The target is the ribosomal silencing factor RsfS.

Target sequence: MTTTPDTLTPADVARLAVDLAADKLASDIVMLDLRELTVFADYFVVMTADSVRQIEALEEDLSDAMEEAGVARHHREGTPASGWVLLDFADVIVHIFGPEEREFFGLERLWSRAPQVVRIL

Starting minibinder: LSEREEVAIEIMGYLIERFLKKAFEDDDVDLEEALEEVLEYVKRFAGGNGELYEILKEKAEEFYEELKSQ

A model of the two together, with the target as the first chain:
Amino acid sequence: MTTTPDTLTPADVARLAVDLAADKLASDIVMLDLRELTVFADYFVVMTADSVRQIEALEEDLSDAMEEAGVARHHREGTPASGWVLLDFADVIVHIFGPEEREFFGLERLWSRAPQVVRIL
Amino acid sequence: LSEREEVAIEIMGYLIERFLKKAFEDDDVDLEEALEEVLEYVKRFAGGNGELYEILKEKAEEFYEELKSQ
Repeated sequence: MTTTPDTLTPADVARLAVDLAADKLASDIVMLDLRELTVFADYFVVMTADSVRQIEALEEDLSDAMEEAGVARHHREGTPASGWVLLDFADVIVHIFGPEEREFFGLERLWSRAPQVVRIL
Repeated sequence: LSEREEVAIEIMGYLIERFLKKAFEDDDVDLEEALEEVLEYVKRFAGGNGELYEILKEKAEEFYEELKSQ
């Protein structure tokens, strides 16, 4: 057991997801701060991947990077083929969308009052 | 229901249960008020799709009752 990953804050976990998504060329990456609006989670990280293959790669790479950082993945829902994958890292929830699904569902509009701490086009 | 909406039901269903369970475990949070909050999010998410709304609402209410029965 290492104690280094135990010092990651929820914000650090969310930024790790943002940084990896940017390195893997996901687009329209948004980090939403939910802490003052709801008890559901501290952050959502939302991103767009251009293909099913890119969604698959992001899901795997994010899960692997979080595990290496000592961050447990509590749950996974959805599928790359469907164009929406949810990865639950406790206080941080990551959403990976295909382009059509990002617009169709409009998930971040549900929390339109949430500060967008990070936005990468 | 389309395939896209079927996946949305699975994902939103998970989020609903996760949020209600978190509220149930928090002594400072009123579970009934948490249900009301979740139902508002579900309504906005469904965006006028009555069938999607009713499915998610039923999932939320059923899980709420399950938690209360514990």

Every structure and binding outcome here comes from computation, not experiment.

Round 1 makes the mutation F45K in the binder's second helix, where Phe45 rests against the target's Trp84, Phe105, Leu107 and Leu110. The predicted effect is strongly negative, so the starting design remains the incumbent, the best design so far. Lysine keeps only the Leu110 contact. The binder's Met12 also loses target Trp84, and its Tyr41 loses a hydrogen bond to target Trp111. A charged side chain is probably a poor substitute for an aromatic ring on this greasy patch.

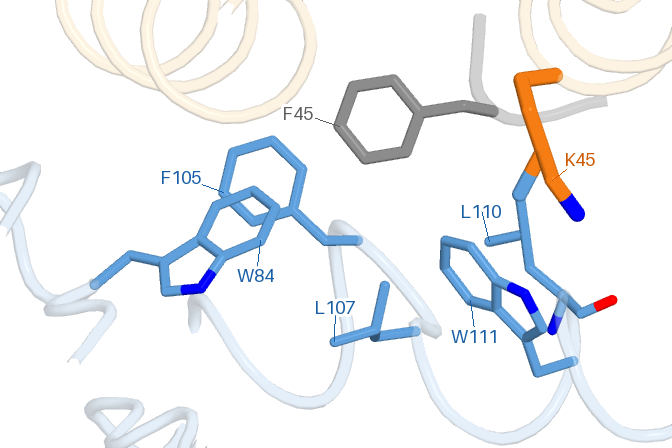
F45K beside Trp84, Phe105, Leu107 and Leu110, with the old side chain in gray, the new one in orange and target residues in blue. In every panel, a dashed line is a polar contact in that particular model; a bond that most other predictions lack is treated as absent in the text.

Round 2 tries R44W next door, where the arginine only grazes target Leu110. Predicted binding is essentially unchanged, and the incumbent stays. Tryptophan does settle against Leu110, but the added contact apparently counts for little.

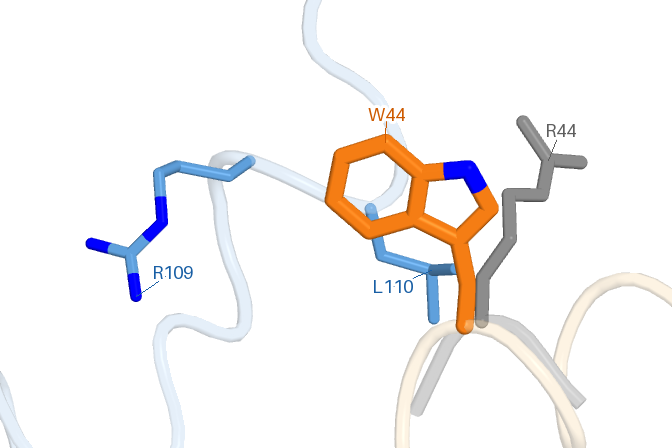
R44W with target Arg109 and Leu110.

Round 3 pairs R4M and A8R in the first helix. Arg4 forms salt bridges with target Glu100 and Glu101 and lies against Phe104 and Phe105, while Ala8 touches target Trp84 and Phe105. The result is a poorer predicted binder. Methionine merely brushes Glu101, and the new Arg8 reaches Phe104 and Phe105 but not Trp84. Lost charge pairing or crowding at position 8 could each be responsible.

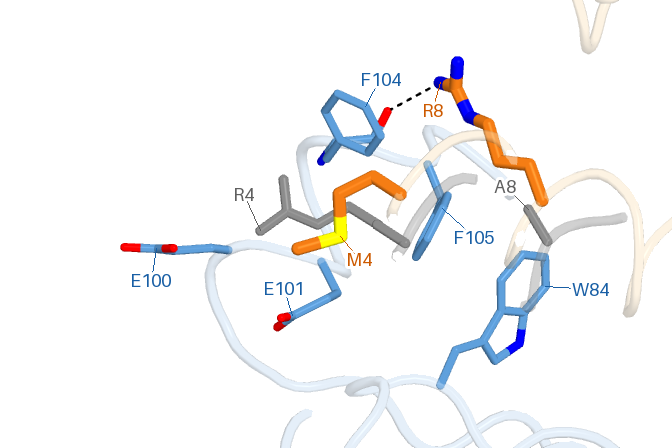
R4M and A8R among target Trp84, Glu100, Glu101, Phe104 and Phe105.

Round 4 tests F19I, replacing a first-helix ring that leans on target Phe40. The predicted effect is neutral, and the mutation is not kept. Isoleucine still meets Phe40, suggesting that this contact does not require an aromatic partner.

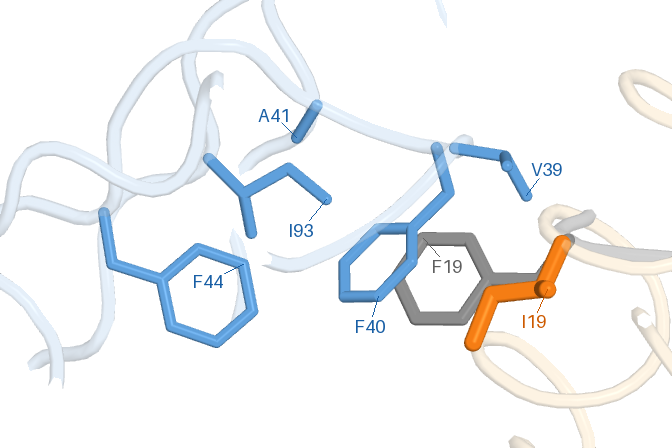
F19I near target Phe40, Phe44 and Ile93.

Round 5 combines R18N with F19W. Arg18, in the first helix, forms a salt bridge with target Asp88, touches Ile93 and hydrogen-bonds to the backbone of Phe40 and Ala90; Phe19 contacts target Phe40. Predicted binding holds level, leaving the incumbent in place. Asparagine gives up the arginine's bonds, and binder Tyr41 loses its hydrogen bond to target Trp111. However, tryptophan adds one to target Thr38, and binder Lys22 gains one to the Phe40 backbone. Gains and losses may cancel.

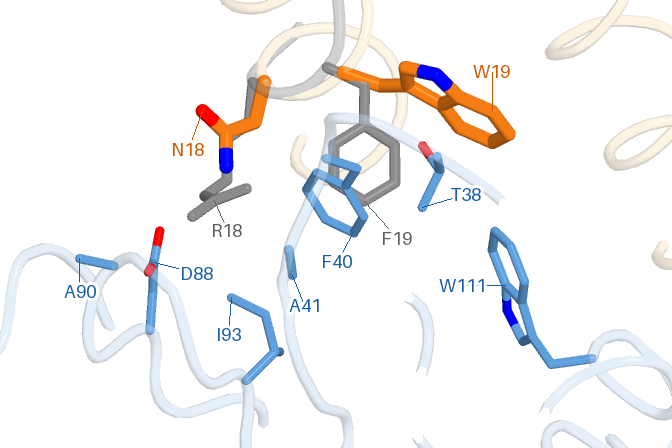
R18N and F19W with target Thr38, Phe40, Asp88 and Ala90.

Round 6 brings R18K and Y41M, changing the partner of target Asp88 and a second-helix tyrosine that touches target Phe40 and hydrogen-bonds to Trp111. This is a better predicted binder, and both mutations enter the incumbent. Lysine preserves the Asp88 salt bridge, the Ile93 contact and the Ala90 backbone bond, while methionine lies against Trp111. The binder's Phe19 now reaches Trp111 too, and its Lys22 bonds to the Phe40 backbone. Slimmer side chains may let their neighbors fit better, though neither mutation can be credited alone.

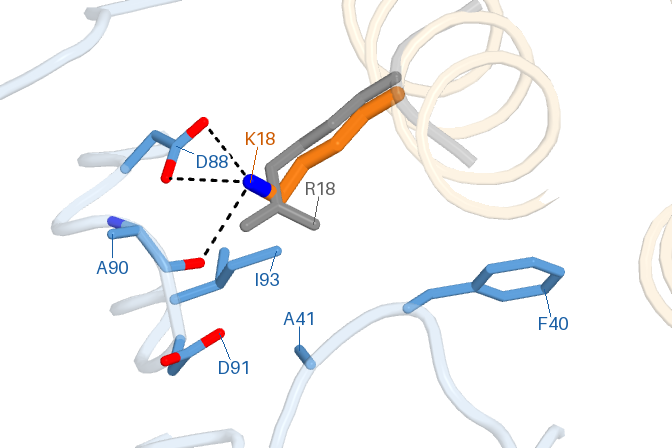
R18K with target Phe40, Asp88, Ala90 and Ile93.

Round 7 applies E10H and Y14N to the first helix. Glu10 sits near the like charge of target Glu77, and Tyr14 lies across target His75, Leu86 and Asp88, hydrogen-bonding to the last. The predicted effect is sharply negative. Histidine hardly meets Glu77, asparagine retains only His75, and binder Phe19 and Lys22 lose the contacts they had just gained. Losing the tyrosine's reach plausibly outweighs any relief from charge repulsion, but the pair does not separate the two.

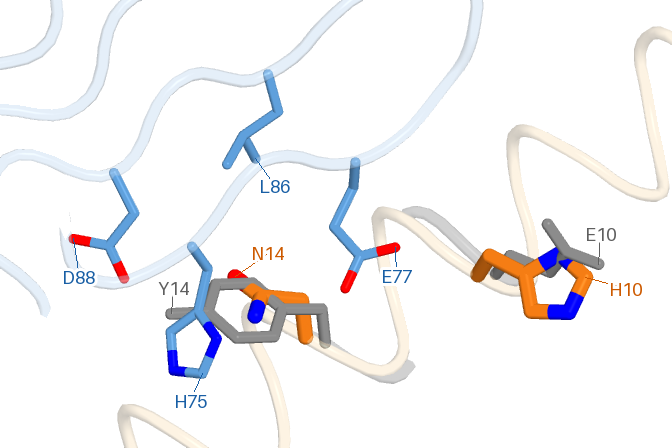
Y14N and E10H facing target His75, Glu77, Leu86 and Asp88.

Round 8 makes V7L, enlarging a first-helix valine that touches target Ser82. The design is neither a better nor a poorer predicted binder, so valine stays. Leucine extends to target Trp84 and Phe105 while binder Ala8 loses Trp84, so packing may simply be redistributed.

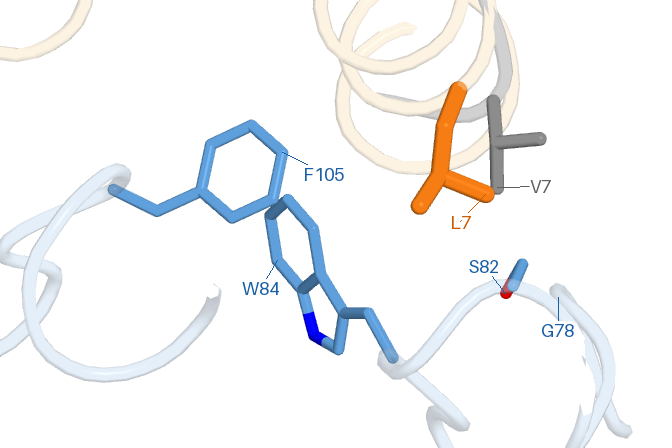
V7L beside target Ser82, Trp84 and Phe105.

Round 9 joins K18H and F19I. Lys18 engages target Asp88, Ala90 and Ile93, and Phe19 touches target Phe40 and Trp111. Out comes a much poorer predicted binder. Histidine bonds to the Phe40 and Ala90 backbone but lacks the salt bridge, isoleucine loses Trp111, and binder Arg44 lets go of target Leu110. Since F19I was harmless earlier, suspicion falls on histidine, although the background has changed. Round 5 tolerated losing the salt bridge, so charge alone is an incomplete explanation.

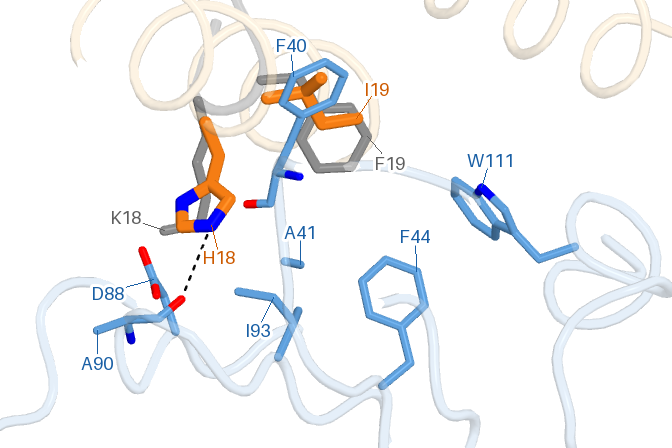
K18H and F19I with target Phe40, Asp88, Ala90 and Trp111.

Round 10 changes both helices with L15W and F45I. Leu15 contacts target Leu86, while Phe45 covers target Trp84, Phe105 and Leu110. The predicted effect is negative by a wide margin. Tryptophan trades Leu86 for target Phe40, Phe44 and Trp111, and binder Phe19 loses Trp111. Isoleucine keeps only Leu110, just as lysine did in round 1. That echo points toward the missing ring, though the bulky tryptophan may contribute.

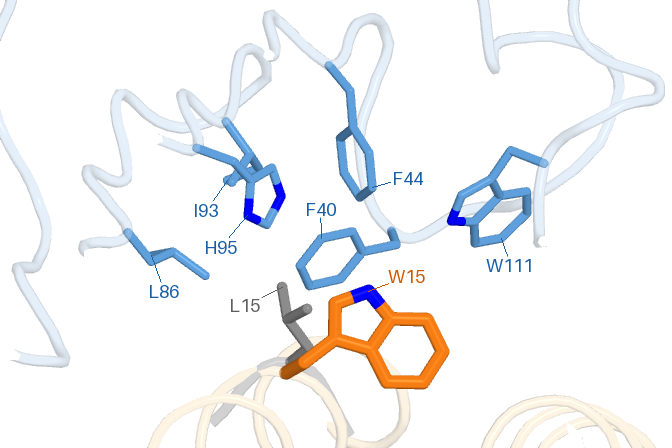
L15W among target Phe40, Phe44, Leu86 and Trp111.

Round 11 tries V7Y and I11L in the first helix. Val7 meets target Ser82, and Ile11 nestles against target Glu77, Gly78, Trp84 and Leu86. Together they give a poorer predicted binder. Both new residues keep the same partners; elsewhere, binder Glu5 gains target Phe104 and binder Arg44 loses its packing with target Leu110. These contacts do not clearly explain the decline.

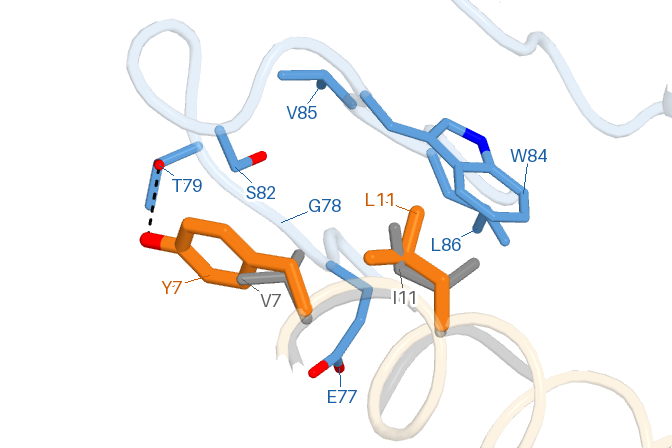
I11L and V7Y with target Glu77, Gly78, Ser82, Trp84 and Leu86.

Round 12 makes Y14T alone, replacing the tyrosine that spans target His75, Leu86 and Asp88. Its predicted effect is negative. Threonine keeps His75 and finds a hydrogen bond to target Glu77, but loses Leu86 and Asp88. As with asparagine, a short polar side chain seems unable to replace a broad ring tipped with a hydroxyl.

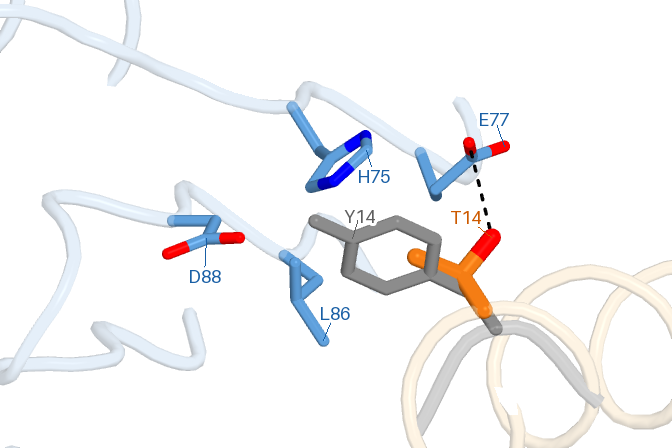
Y14T facing target His75, Glu77, Leu86 and Asp88.

Round 13 tests K22I. This first-helix lysine touches target Phe40, bonds to its backbone and forms a salt bridge with target Asp91. Predicted binding barely moves, and the incumbent stands. Isoleucine keeps only the packing against Phe40, while binder Phe19 loses target Trp111. The lysine's polar bonds may be worth little, as often happens where water competes for them.

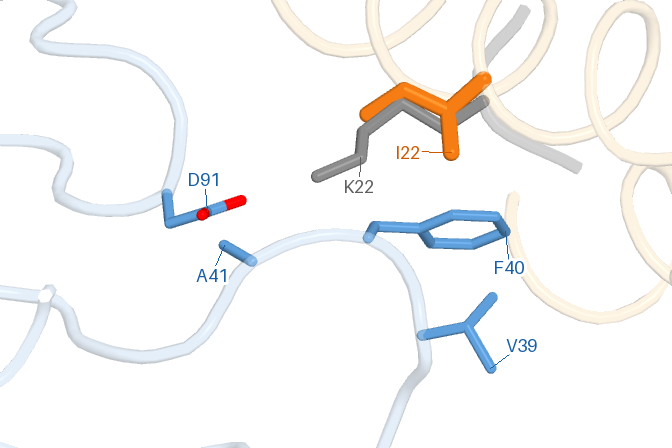
K22I near target Phe40 and Asp91.

Round 14 combines R4V and A23I at opposite ends of the first helix. Arg4 pairs with target Glu100 and Glu101 and lies along Phe104 and Phe105; Ala23 just skims target Phe40. The variant is a poorer predicted binder. Valine retains only Phe105, isoleucine picks up target Val39, and binder Lys22 and Arg44 lose their bonds to the target backbone. Both designs lacking Arg4 have fared worse, which hints that its salt bridges matter, though each carries another mutation.

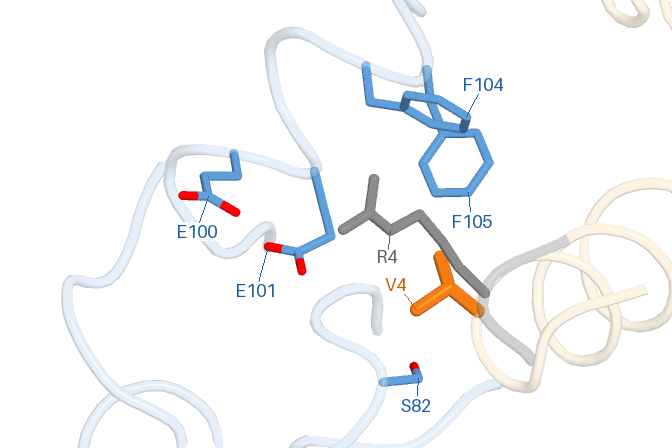
R4V with target Glu100, Glu101, Phe104 and Phe105.

Round 15 introduces F19Q where the ring touches target Phe40 and Trp111. The predicted effect is negligible, so phenylalanine remains. Glutamine still lies against Phe40, and binder Lys18 shifts its packing from target Asp88 and Ile93 toward Phe40. Even a polar side chain appears adequate here.

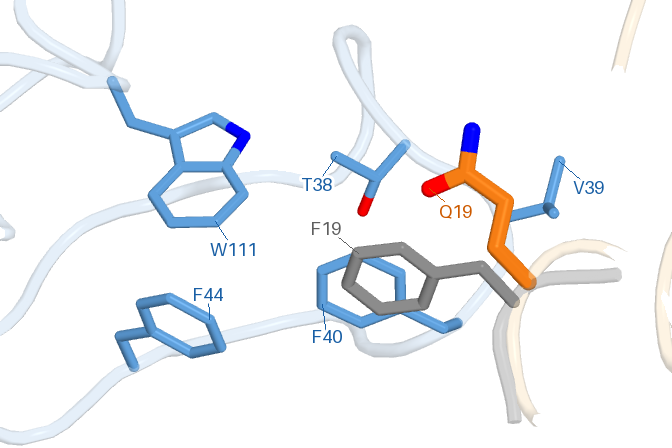
F19Q beside target Phe40 and Trp111.

Round 16 makes A8G, removing the first-helix methyl group that touches target Trp84 and Phe105. The predicted effect is positive, and Gly8 joins the incumbent. Glycine itself scarcely meets either ring. Elsewhere, the binder's Glu5, Tyr14 and Phe19 gain target Phe104, Glu77 and Ile93 respectively, while its Met12 loses Trp84 and its Phe19 loses target Trp111. Glycine usually costs helix stability, but here it may let the helix seat more closely.

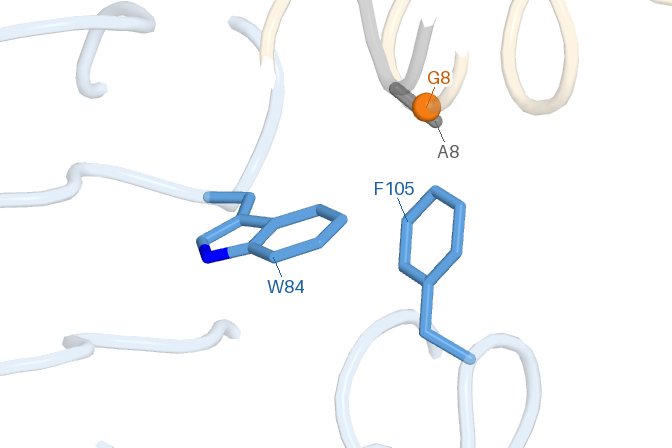
A8G opposite target Trp84 and Phe105.

Round 17 tries F19M, with the ring now contacting target Phe40, Phe44 and Ile93. It yields an equivalent predicted binder and is not adopted. Methionine keeps only Phe40, and binder Ala34 and Val38 lose touch with that residue. Position 19 again looks tolerant, perhaps because every replacement still reaches Phe40.

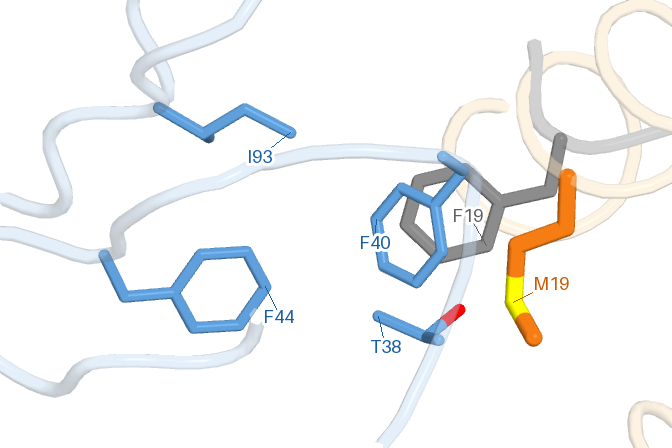
F19M with target Phe40, Phe44 and Ile93.

The best design is the one from round 16, carrying A8G, R18K and Y41M. It is a far better predicted binder than the start, and its interface is modelled with confidence.

Final sequence: LSEREEVGIEIMGYLIEKFLKKAFEDDDVDLEEALEEVLEMVKRFAGGNGELYEILKEKAEEFYEELKSQ

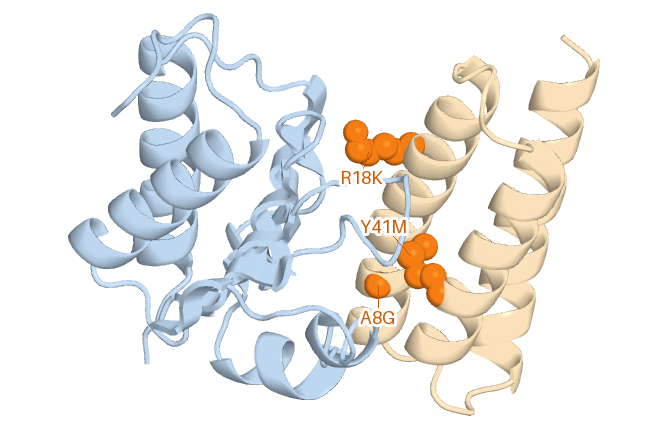
The final complex, with the target in pale blue, the binder in pale orange and side chains that differ from the start as orange spheres.

Against RsfS, the predictions favor hydrophobic packing flanked by positive charges. The clearest cases are two aromatic binder residues: Phe45, covering the target's Trp84, Phe105 and Leu110, and Tyr14, stretching across target His75 and Leu86 to bond with Asp88. Position 8, also facing Trp84 and Phe105, does best as glycine among the residues tried. The binder's Ile11 and Leu15 supply aliphatic packing around Leu86 and look worth keeping, though they were changed only in pairs.

With the same caveat, the predictions favor long, positive side chains at binder positions 4 and 18: arginine for target Glu100 and Glu101, and lysine for Asp88, the latter accompanied by binder Met41 against target Trp111. Binder positions 19, 22 and 44 tolerate the single substitutions tried, and position 7 accepts leucine.

For predicted binding, the changes to avoid are removing the rings at 14 and 45 and, more tentatively, replacing Arg4, placing histidine at 18 or adding bulk at 8 or 15. Extra contact alone does not ensure a better predicted binder: larger residues at 7 and 44 touch more of the target to no benefit, while removing a methyl group at 8 helps.